The binder covers a mostly helical surface of an acyl carrier protein from Cyanophora, made up of a helix near the N-terminus, helical segments toward the C-terminus and the loop that follows them. All structures and binding outcomes here come from computation, not experiment.

Target: MSLSEQAILEQDKNIVSNIVQDILCEQISIEKTELNLDLYIYEDLKIDSLDLVEIIKQIEEKFDIKIDDSKILYMNTLEEFIDFTLQTIYMKHGFEYLQNKQF

Starting nanobody: QVQLVESGGGLVQAGGSLRLSCTASGYTGSFSIMAWYRQAPGKERELVAAITSDGSTYYADSVKGRFTISRDNTKNTVSLQMDSLKPEDTAVYYCNALLMELRRIPMENFWGQGTQVTVSS

Folding the sequences together gives this model.
């Protein structure tokens, strides 16, 4: 059913969101309470290029994916960053991957 | 109401070719990802190939170099050209379309009913 699959997609997005936020907070030394999905990553969080490279590397290792640098740099908000990460996961591993793995 | 309809399956000799096609109706926008999955008897469904709206592609290792995915965004059609087919490619092939609109939702995942591909030795 479309509705049960929609719930799975929302759960998957929550999984990716939590992990991405943990990685981000650890790398730039901020608290999760300082984040929301509408934040402009580059303008609001002052992430330099070395931080970004390390954040992307950690995401790639966590999900066993390769993130296209040429596209992720144009994601403006945290939500867009998370959505692109989720898209990349689905492209490589398919729809069922996040439900089948423990995170 | 989004509906995905596959076509192009059938019986083919090993080494042969088939072209699968899938058209999505009931949605006028662009899907973020269109993909082909397959499921052989007694096995789990597996991702075969995927393509984004901007043309980035993924292929499972077992089909790389033999299968080519393509899409026509104006018709919401995804195709899978399958060359050098092997008996191991025998499966029901399912079309999949993923909508990843921003806002809180909708993210929606749509499936076709499947088309049988049988490769005889």

Numbering is sequential along each chain, and every edit is to the binder. The starting nanobody, which is the first lead, sets CDR1 and CDR2 around target M91, framework residues against target G94 and F95, and CDR3 across target L9, L86 and Y90.

From what the model says, L102F+E108N likely enhances binding. In CDR3, F102 gives up the leucine's packing on target E80 and D83 and finds no steady partner, while N108 packs on target Q6. Binder N109 gains a hydrogen bond to target E5. Removing a negative charge near this acidic helix may help, although neither edit is tested alone. Both are carried forward.

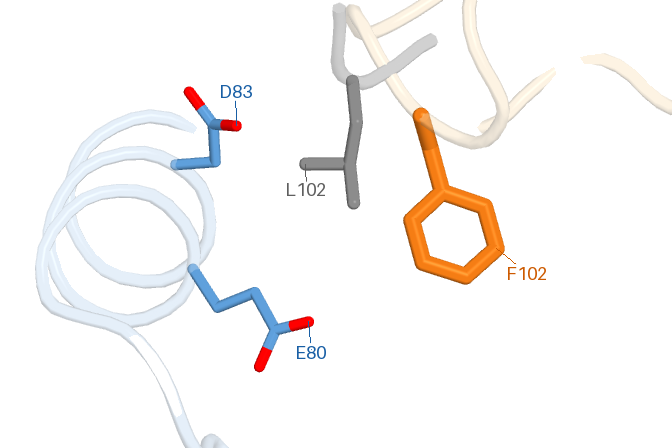
L102F beside target E80 and D83, with the old side chain gray, the new one orange and target residues blue. In every panel, a dashed line is a polar contact in that particular model; the text goes by what most predictions agree on, which may be fewer bonds.

Note on Y58N: predicted binding goes up. The CDR2 tyrosine packs on target M91 and K92 and hydrogen-bonds to the K92 backbone. Asparagine keeps the M91 packing and bonds to the M91 backbone instead, which may suit a shorter polar side chain. Binder R103 also gains a salt bridge to target E79. This design becomes the current lead.

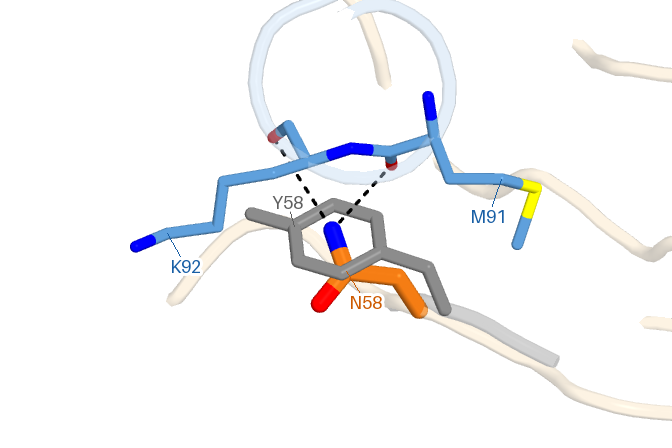
Y58N with target M91 and K92.

If N109E is made, binding is predicted to be poorer. This CDR3 position keeps its packing on target F95 but loses its hydrogen bond to target E5, as does framework W111. A carboxylate cannot normally donate that bond and probably repels E5.

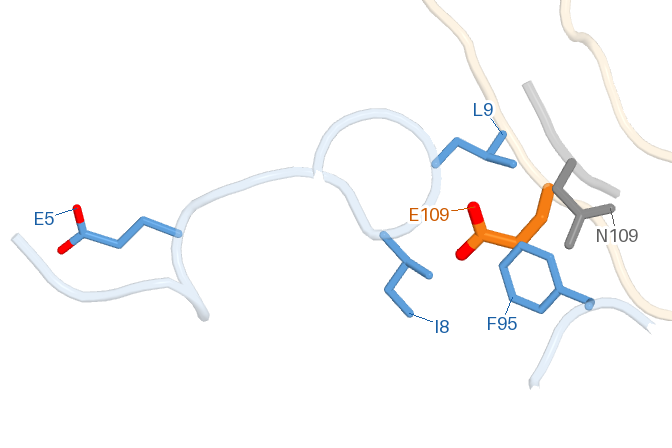
N109E with target E5, L9 and F95.

Incorporating N109H is expected to reduce affinity. Histidine packs on target E5, L9 and F95, yet both of those hydrogen bonds to E5 again disappear. The added packing apparently does not replace the asparagine's polar contact, so N109 stays.

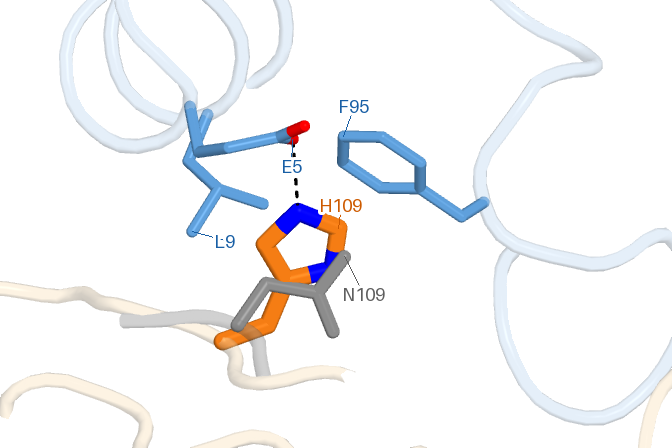
N109H with target E5, L9 and F95.

From what the model says, M107V likely diminishes binding. The CDR3 methionine lies on target L9, E10 and K13, whereas valine meets only target M1, and binder N109 loses its hold on E5. In this loop context, the shorter side chain seems to seat poorly on the helix.

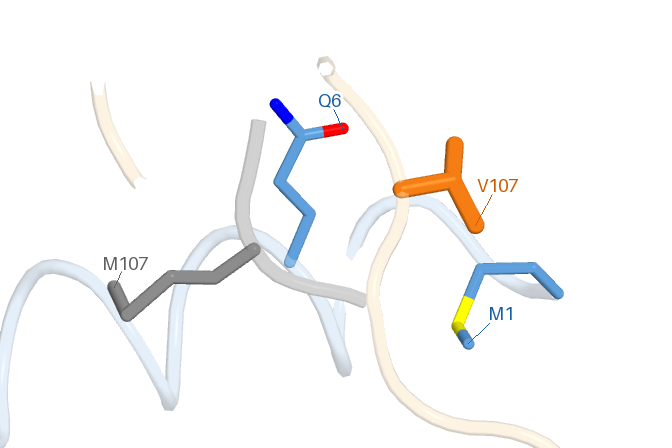
M107V with target M1 and Q6, the old binder laid onto the new pose.

Note on A50V+N58D+N108G: predicted binding drops sharply. No reliable complex emerges. In the current lead, CDR2 residues A50 and N58 both pack on target M91, while N108 only grazes the N-terminal helix. Valine may crowd M91, and aspartate cannot donate a hydrogen bond to its backbone, but the effects cannot be separated.

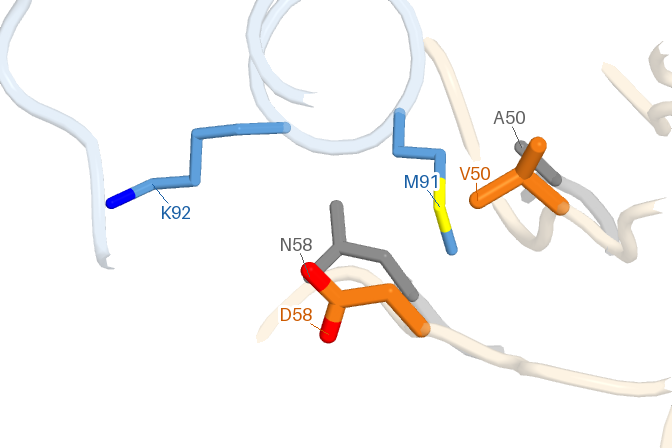
N58D and A50V with target M91 and K92.

If I51L+F102M+P106A is made, modelled binding is poorer. CDR2 position 51 stays marginal to target M91, and position 106 loses its faint contact with target Q6. Position 102, which packs on target D83 in the current lead, moves to E80. Losing a ring and a proline may loosen CDR3.

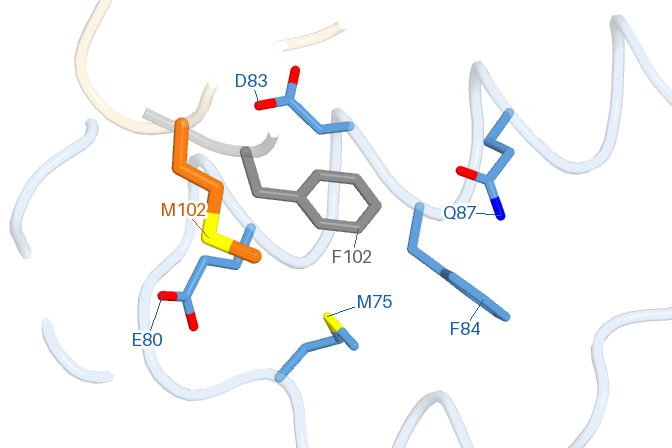
F102M with target E80, D83 and Q87.

Incorporating S32I+N58R+F102H is expected to reduce affinity greatly. The design has no dependable pose. CDR1 S32 only brushes target Q87 in the current lead, whereas N58 bonds to target M91 and F102 rests on target D83. A long, positive arginine may fit badly near target K92, though any of the edits could be responsible.

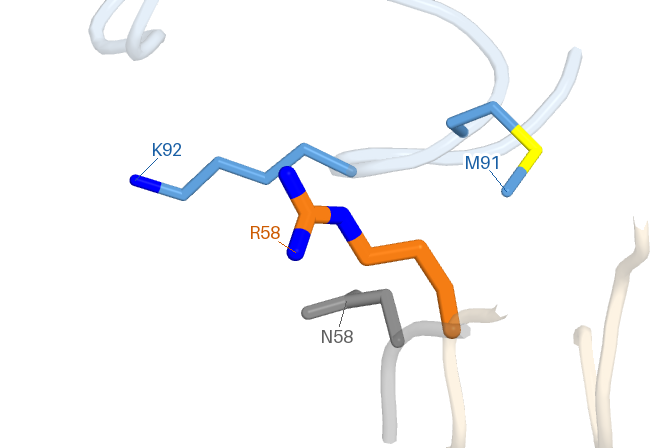
N58R with target M91 and K92.

From what the model says, S56V+F102Y likely has little effect on binding. Valine removes a CDR2 hydrogen bond to target K71, tyrosine leaves target D83, and the salt bridge from binder R103 to target E79 lapses. These contacts appear dispensable here, unless the edits offset each other. The current lead is unchanged.

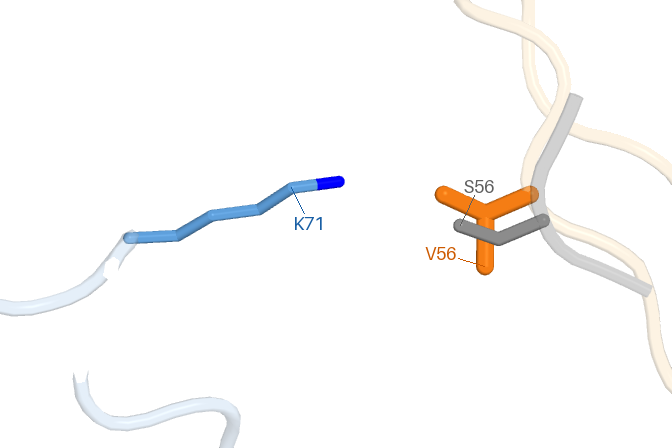
S56V with target K71.

Note on R103T+P106I+N109H: predicted binding goes down. Threonine cannot keep the arginine's salt bridges to target D38 and E79, I106 has no steady partner, and the pose shifts. H109 again lacks the hydrogen bond to target E5, consistent with its cost as a single edit.

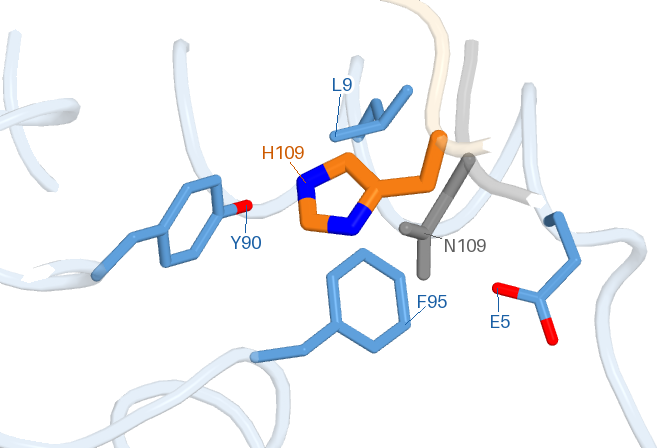
N109H with target E5, L9, Y90 and F95.

If I33Y+S56P+F102I is made, binding is predicted to be much poorer. In CDR1, Y33 packs on target Q87, Y90 and M91, just as isoleucine does. P56 loses the bond to target K71 and I102 leaves target D83, but the previous edits at these two positions lose the same contacts harmlessly. The contacts alone do not explain so large a drop.

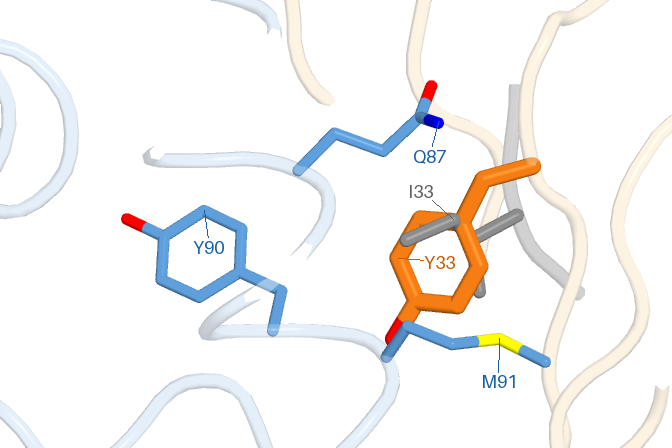
I33Y with target Q87, Y90 and M91.

Incorporating I33G+A50L+P106D is expected to lower affinity steeply. No trustworthy pose is found. Glycine removes the side chain that covers target Q87, Y90 and M91, leucine adds bulk against M91, and aspartate brings negative charge near the acidic N-terminal helix. Each is a plausible contributor.

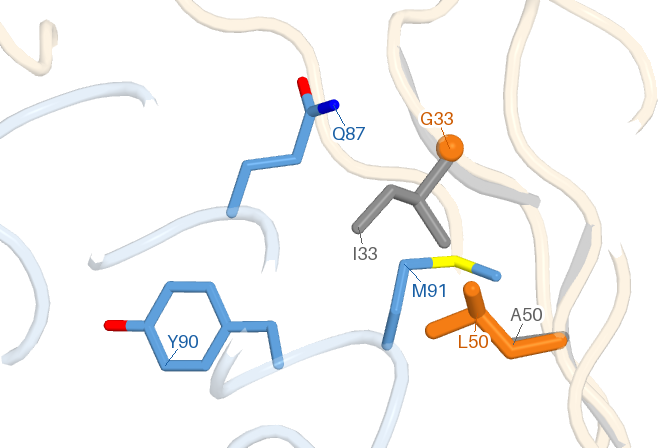
A50L and I33G with target Q87, Y90 and M91, the variant laid onto the earlier design's pose.

From what the model says, N109F likely weakens binding. The ring packs on target L9, Y90 and F95 but cannot hydrogen-bond to target E5. Acidic, polar aromatic and hydrophobic replacements all lose this bond, which suggests that it is why asparagine is preferred.

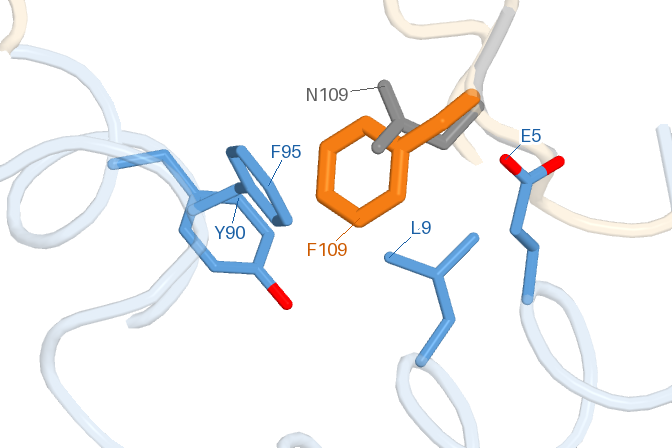
N109F with target E5, L9, Y90 and F95.

Note on S32G+A50V+L98S: predicted binding falls heavily. The complex cannot be placed reliably. Serine removes the CDR3 leucine that packs on target L9 and Y90, while position 32 has little contact to lose. Every design that enlarges binder A50 loses its pose, hinting at limited room beside target M91, though other edits are always present.

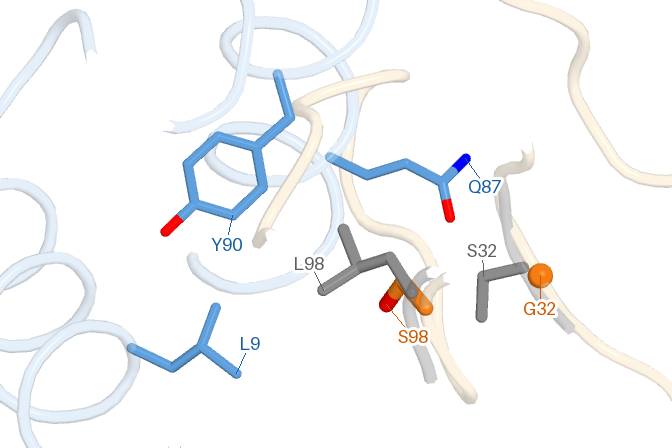
L98S and S32G with target L9, Q87 and Y90, the variant laid onto the earlier design's pose.

If T52D+P106R+M107V is made, binding is predicted to be better. In CDR2, D52 keeps the threonine's packing on target M91 and adds a salt bridge to target K71. R106 only skims target Q6 and L9. V107 now packs on target E5, L9 and F95, while framework Y37 and R45 release the target's C-terminal loop. M107V is unfavorable alone, so the gain probably comes from its companions or from the combination. All three edits enter the current lead.

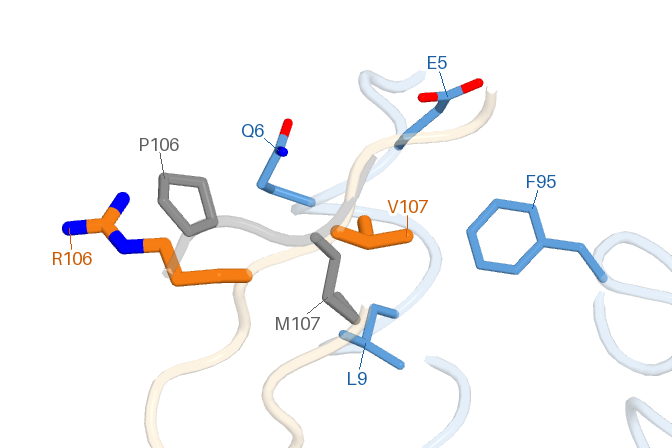
M107V and P106R with target E5, Q6, L9 and F95, the old binder laid onto the new pose.

Incorporating E101I is expected to reduce affinity substantially. The CDR3 glutamate scarcely contacts target L9, and isoleucine has no steady partner. However, neighboring F102 loses its backbone hydrogen bond to target K13 and its packing on target Q87, and binder L98 leaves target F95. E101 may therefore support the loop's shape indirectly.

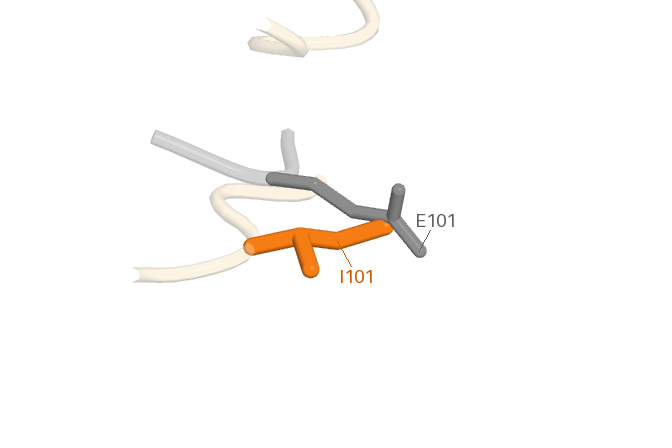
E101I, with no target residue close enough to be drawn.

From what the model says, I33A+D52A likely diminishes binding considerably. A33 gives up target Q87 and Y90 and hardly reaches M91. A52 still packs on M91 but loses the salt bridge to target K71, and the pose shifts. Hydrophobic cover and charge pairing go together, so neither can take the blame alone.

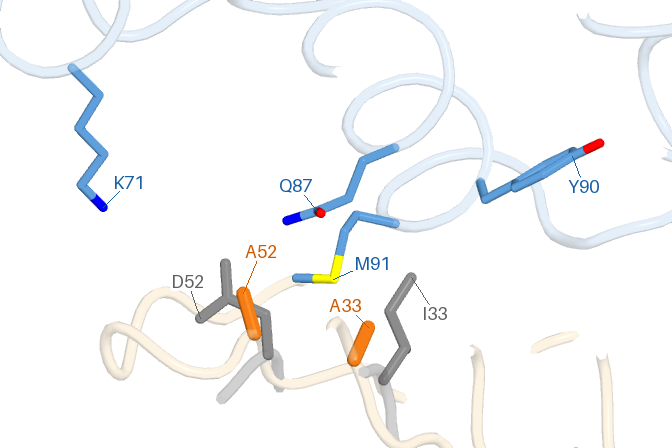
D52A and I33A with target K71, Q87, Y90 and M91.

The best design overall carries T52D+Y58N+L102F+P106R+M107V+E108N. It is predicted to bind far better than the start, with a confidently modelled interface.

Final nanobody: QVQLVESGGGLVQAGGSLRLSCTASGYTGSFSIMAWYRQAPGKERELVAAIDSDGSTNYADSVKGRFTISRDNTKNTVSLQMDSLKPEDTAVYYCNALLMEFRRIRVNNFWGQGTQVTVSS

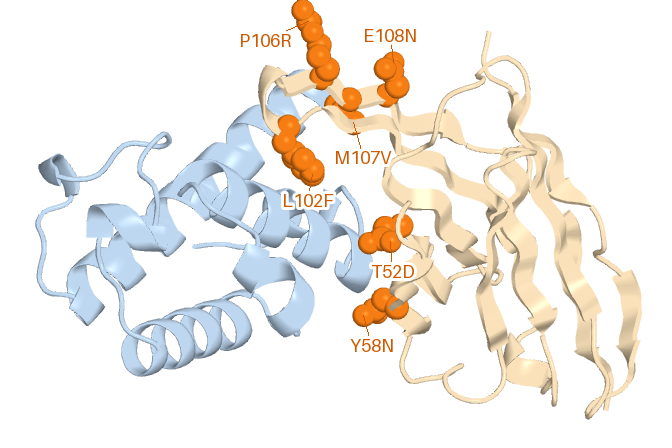
The final complex, with the target pale blue, the binder pale orange and side chains that differ from the start as orange spheres.

The predictions favor a binder that surrounds target M91 with a branched hydrophobic residue at 33, a small one at 50 and a short polar one at 58. Target K71 is met by acidic D52 and D54, with S56 adding a seemingly optional hydrogen bond. In CDR3, hydrophobic L98, M100, F102, I105 and V107 cover the patch around target L9, L86, Y90 and F95, with F102 packing broadly in the final pose and V107 favored only alongside its companion edits. The clearest single-edit preferences are asparagine over tyrosine at 58, asparagine at 109 to bond with target E5, and glutamate over isoleucine at 101.

The predictions argue against acidic or bulky residues at 109 and, less firmly because the edits are combined, against enlarging A50, shrinking I33 or L98, or placing a charge at 58.